The nanobody covered a largely helical patch on a bacterial ferredoxin--NADP(+) reductase, where exposed leucine and alanine side chains lay among acidic residues, with loops and strands at the edges. All structures and outcomes here were computed, so every effect on binding is a prediction.

Target sequence: MTQWLSGQVARKTQWSDTHFSLAIEADGPTFVAGQFVRIGMDVGEERIGRPYSLVNPPHARLLEIFFNIVPEGPLSGELAALEVGDRVWLTDAANGLLTLSEVPQHARDLWMLATGTGVGPFLSILQTDEPWQRFDRVVLGYGVRHACNLGYRELIEALQQAHPERFRFVPLITGESHPGALQGRITDNLIDGSLEAFAGLSLDAARSHVMLCGHSGMISDTVAELERRGMRRHRRREPGHISTEKYH

Starting nanobody: QVQLQESGGGLVQAGGSLRLSCAASGSGLILFTMGWYRQAPGKEREFVATINFLGKTNYADSVKGRFTISRDNAKNTVYLQMNSLKPEDTAVYYCAVGGGFYGAGEDEIAYWGQGTQVTVSS

Numbering runs sequentially along each chain rather than by an antibody scheme. Substituted residues belong to the nanobody, and the residues they contact belong to the target. Each variant was compared with its parent, the best design up to that point, and replaced it only after a predicted gain.

## Variant 1: L54K+Y102F

L54 in CDR2 lay against helix residues E154, E157, A158 and Q161, while Y102 in CDR3 touched Y152 and L155. The pair gave a predicted loss. K54 formed a salt bridge with E157 but left E154 and Q161, and F102 kept the tyrosine's contacts. Reduced packing at 54 may have been responsible, though neither substitution was isolated.

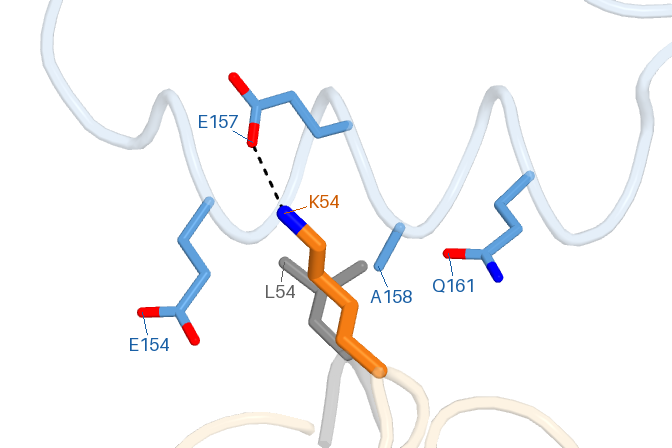
L54K beside target E154, E157, A158 and Q161, with the old side chain gray, the new one orange and target residues blue. The close-ups each come from a single predicted structure, whose polar contacts are dashed; a bond that most other predictions lack is treated as absent in the text.

## Variant 2: Y102Q+E108W

Y102 rested on Y152 and L155, and E108, also in CDR3, paired with R11 and touched L62. This variant was expected to be a much weaker binder. Q102 moved to R11, and W108 only grazed R61. Losing the aromatic packing, the salt bridge or both could explain the result.

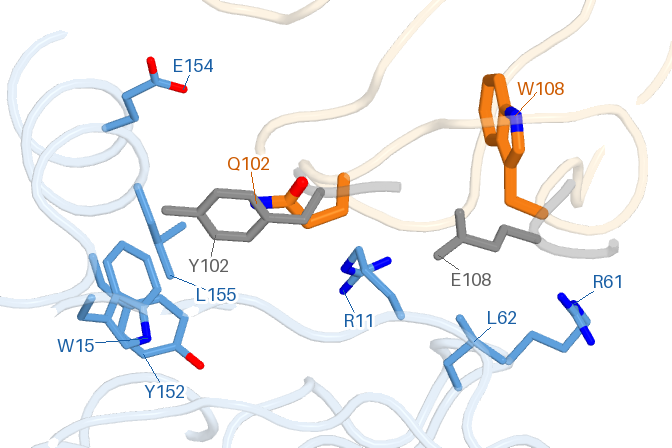
Y102Q+E108W with target R11, R61, L62, Y152 and L155.

## Variant 3: L31E

L31 in CDR1 contacted the nonpolar helix residues A158 and L159. A large predicted loss followed. The nanobody adopted a different pose, with E31 forming a salt bridge to R38. The original hydrophobic patch probably could not accommodate a charge.

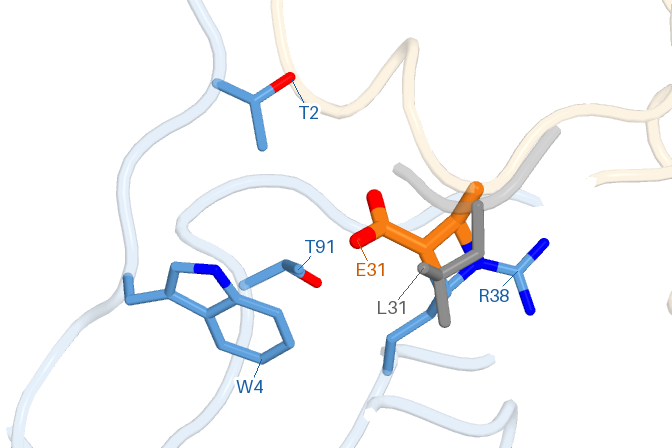
L31E near target W4 and R38, with the old binder laid onto the new pose.

## Variant 4: L31I

Isomeric isoleucine replaced the same leucine on A158 and L159. The result was a predicted gain, and L31I was carried forward. I31 also reached Q127 and L155, while the nanobody's G28 gained backbone hydrogen bonds to H59 and D129. Branching nearer the backbone apparently fitted the patch better while preserving its nonpolar character.

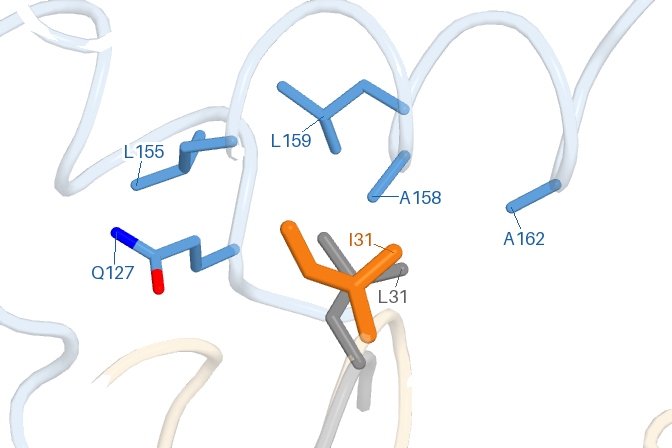
L31I among target Q127, L155, A158 and L159.

## Variant 5: G99D

G99 in CDR3 made a backbone hydrogen bond to the target loop at H59. Predicted binding was essentially unchanged, so glycine stayed. D99 touched A60 and hydrogen-bonded to the R61 backbone. In CDR1, L29 gained contacts as G28 lost its hydrogen bonds, and these changes may have cancelled out.

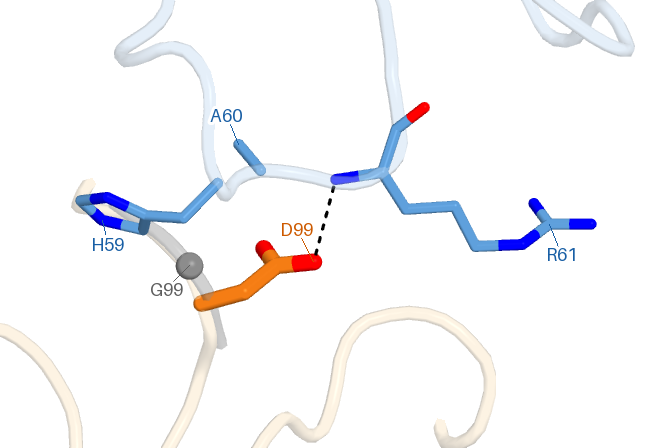
G99D beside target H59, A60 and R61.

## Variant 6: G100L

G100 in CDR3 only brushed P57 and Q127. With leucine there, the nanobody was expected to be a far weaker binder. No reliable pose emerged, so contacts could not explain the outcome. The loop may have needed glycine's small size or backbone flexibility.

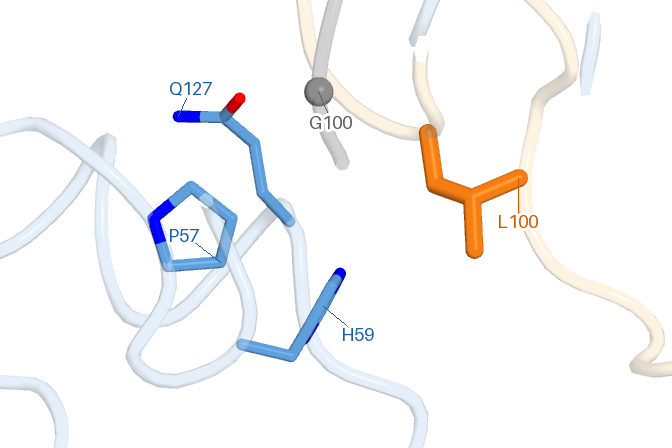
G100L with target P57, H59 and Q127.

## Variant 7: G100Y

Tyrosine next replaced this glycine near P57 and Q127. The predicted loss was large. Y100 lay on E154, L155 and A158 and hydrogen-bonded to E154, but the nanobody's F101 left E154 and A158, and Y102 left Y152. The added bulk seemed to displace useful neighbors.

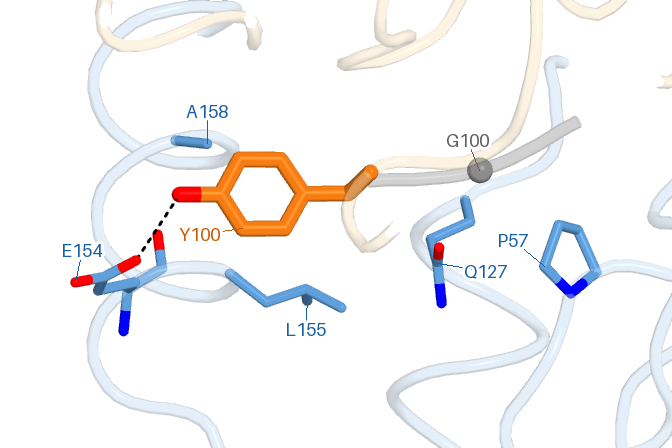
G100Y with target Q127, E154, L155 and A158.

## Variant 8: I31M+Y102L

I31 spanned Q127, L155, A158 and L159, and Y102 covered Y152 and L155. Together the substitutions brought a predicted loss. M31 shifted toward A162, L102 retained only Y152, and the G28 hydrogen bonds disappeared. Both positions gave up L155, suggesting that shape mattered as well as hydrophobicity, although their effects could not be separated.

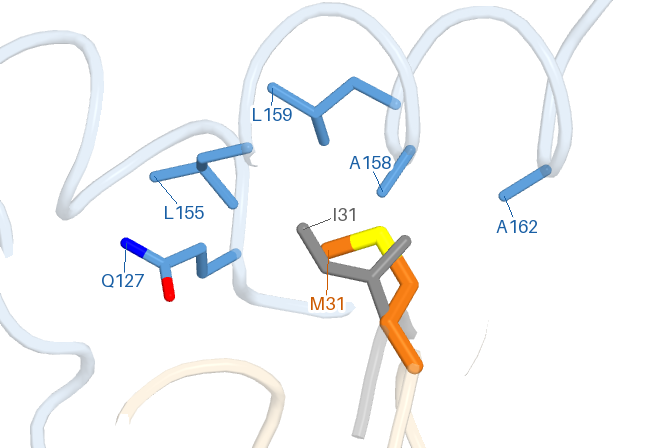
I31M with target Q127, L155, A158, L159 and A162.

## Variant 9: L54H

L54 lay along E154, E157, A158 and Q161. Histidine produced a large predicted loss. H54 hydrogen-bonded to the E154 backbone but no longer reached Q161, and CDR1 rearranged, losing the G28 hydrogen bonds. A flat, polar ring probably matched this helix face less well than leucine.

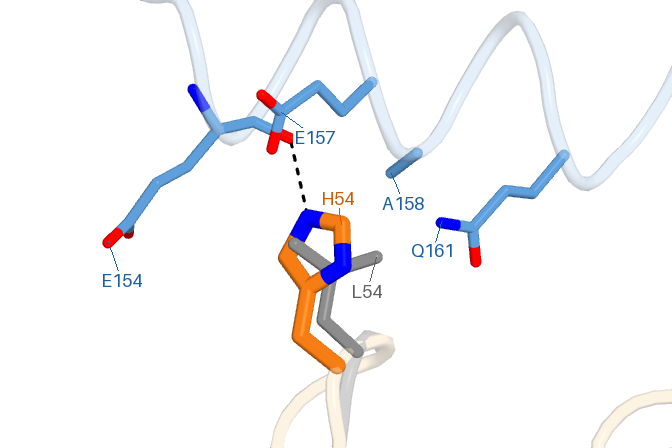
L54H against target E154, E157, A158 and Q161.

## Variant 10: F101I

F101 in CDR3 covered E154, L155 and A158. The isoleucine variant was expected to be a weaker binder. I101 kept E154 and L155 but fell short of A158, suggesting that an aromatic ring's reach was useful here.

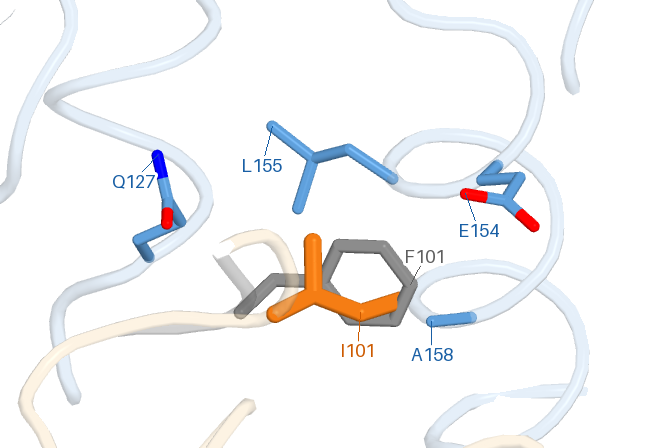
F101I beside target E154, L155 and A158.

## Variant 11: I30S+G99S

I30 in CDR1 contacted Q127, T128, D129 and W132, while the G99 backbone bonded to H59. The serines led to a predicted loss. S30 merely skimmed A162 and H163, and S99 touched A60 instead of H59. Lost packing at 30 was a plausible cause, though position 99 could have contributed.

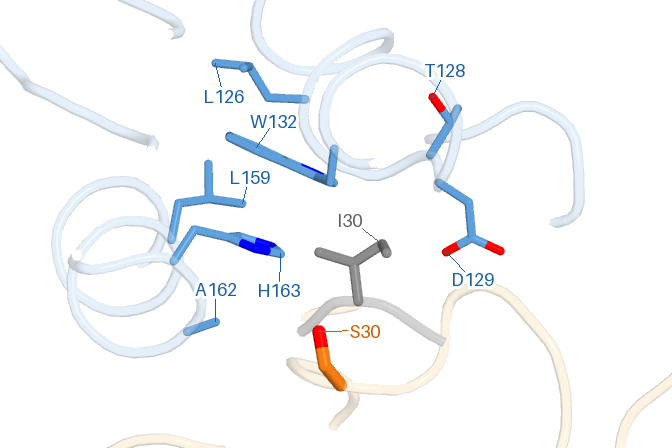
I30S with target T128, D129, W132, A162 and H163.

## Variant 12: G99E+E108D

G99 bonded to H59, and E108 engaged R11 and L62. A weaker binder was expected from this combination. E99 kept the H59 bond and added A60 and R61, while the shorter D108 switched its salt bridge to R61. These contacts apparently did not offset the loss of R11, L62 and the G28 hydrogen bonds.

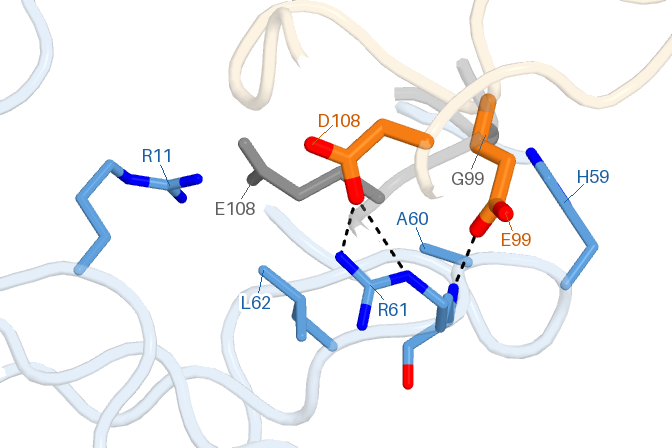
G99E+E108D with target R11, H59, A60, R61 and L62.

## Variant 13: G99R

Arginine replaced the glycine bonded to H59. The outcome was a predicted loss. R99 preserved that bond and lay against A60 and R61. Positive charge beside R61 may have been unfavorable. The G28 hydrogen bonds also vanished, but they had done so without net cost in G99D.

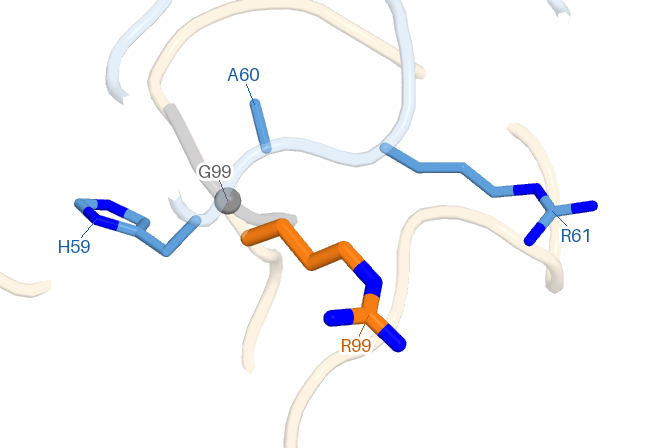
G99R beside target H59, A60 and R61.

## Variant 14: E108L+Y111N

E108 engaged R11 and L62, whereas Y111 in CDR3 scarcely met H59. Predicted binding stayed about level, and the parent was retained. The pose shifted, leaving L108 just brushing R61 and N111 without a steady partner. New contacts from the nanobody's L29 and I30 may have compensated, so the R11 salt bridge appeared dispensable in this setting.

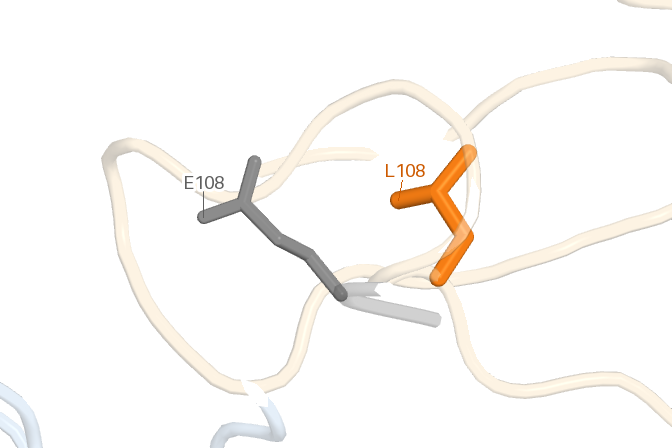
E108L, with the old binder laid onto the new pose and no target residue close enough to be drawn.

## Variant 15: G99Y+F101Y

G99 met H59 through its backbone, and F101 lay over E154, L155 and A158. This variant was expected to be a stronger binder and became the parent. Y99 rested against H59, and Y101 kept the phenylalanine's contacts while hydrogen-bonding to E154. L29 also gained contacts as G28 lost its bonds. Either tyrosine, or both, could have supplied the benefit.

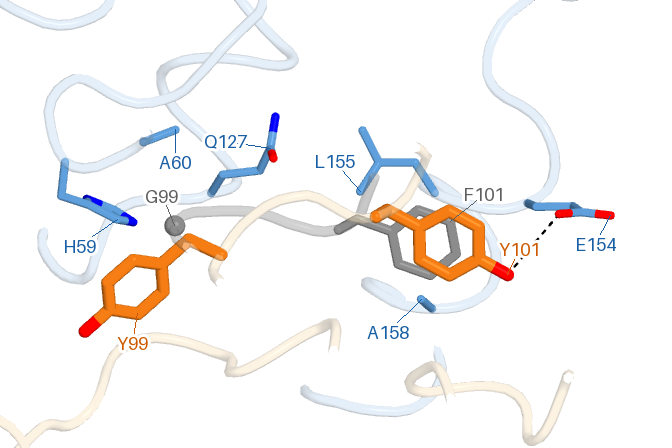
G99Y+F101Y with target H59, A60, E154, L155 and A158.

## Variant 16: Y102G

In the new parent, Y102 nestled among W15, Y152, E154 and L155 and hydrogen-bonded to the backbone of the last two. Removing its side chain caused a large predicted loss. G102 only grazed R11, and neighboring Y101 lost both A158 and its hydrogen bond to E154. Y102 therefore seemed to anchor CDR3 at the start of the helix.

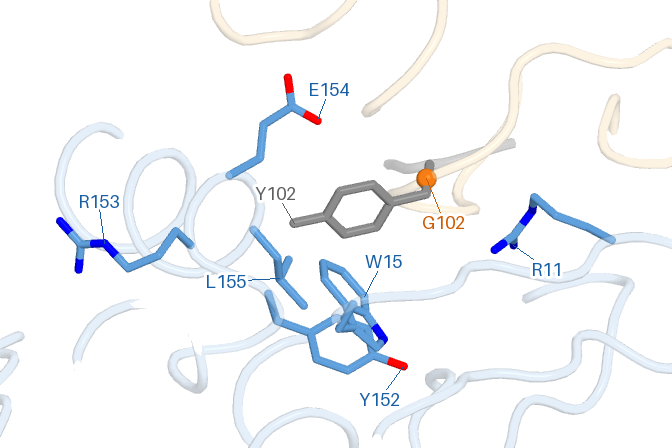
Y102G with target R11, W15, Y152, E154 and L155.

## Variant 17: L29A+D107A

L29 touched H59, T128 and D129, with a backbone hydrogen bond to D129, while D107 in CDR3 sat near the similarly charged E25. The alanines gave a predicted gain and were kept. A29 retained H59 and the backbone bond, and A107 lightly touched E25, R61 and L62. Y99 gained A60, although Y101 lost its hydrogen bond to E154. Relief of charge repulsion was a likely contributor, but neither substitution was tested alone.

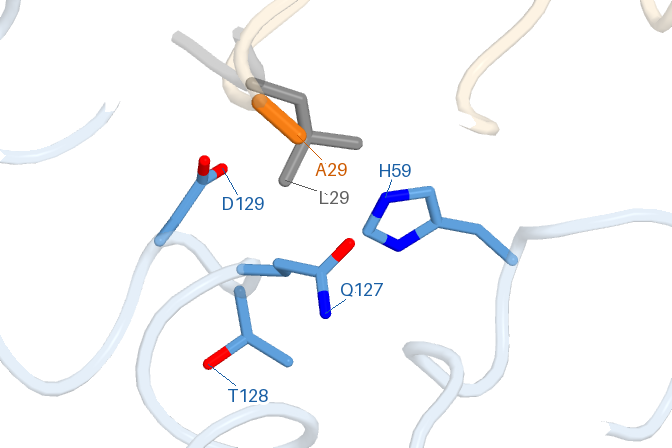
L29A with target H59, T128 and D129.

## The resulting design

The best design overall carried L29A+L31I+G99Y+F101Y+D107A. Its interface was modeled with confidence, and it was expected to be a much stronger binder than the starting nanobody.

Final sequence: QVQLQESGGGLVQAGGSLRLSCAASGSGAIIFTMGWYRQAPGKEREFVATINFLGKTNYADSVKGRFTISRDNAKNTVYLQMNSLKPEDTAVYYCAVGYGYYGAGEAEIAYWGQGTQVTVSS

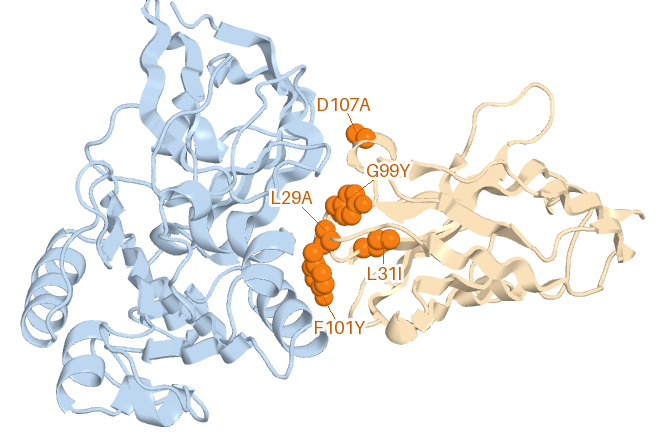
The whole final complex, with the target pale blue, the binder pale orange and side chains that differ from the start as orange spheres.

The predictions favored broad hydrophobic and aromatic coverage of the target helix from E154 to A162, supplied by the nanobody's I30, F32, F53, L54, Y101 and Y102. They most clearly supported leucine at 54, an aromatic ring at 101 and tyrosine at 102, with glycine at 100. Isoleucine was preferred at 31, although it was no longer a main contact in the final model.

At the edges, the favored design placed Y99 on H59 and A60, formed backbone hydrogen bonds from A29 to D129 and from I109 to R61, and kept the apparently optional salt bridge between E108 and R11. A neutral residue at 107 avoided like charge beside target E25.

The predictions disfavored glutamate at 31, histidine at 54, arginine at 99, bulk at 100 and loss of the ring at 101 or 102. New salt bridges and hydrogen bonds generally did not pay when they came at the expense of packing on the helix.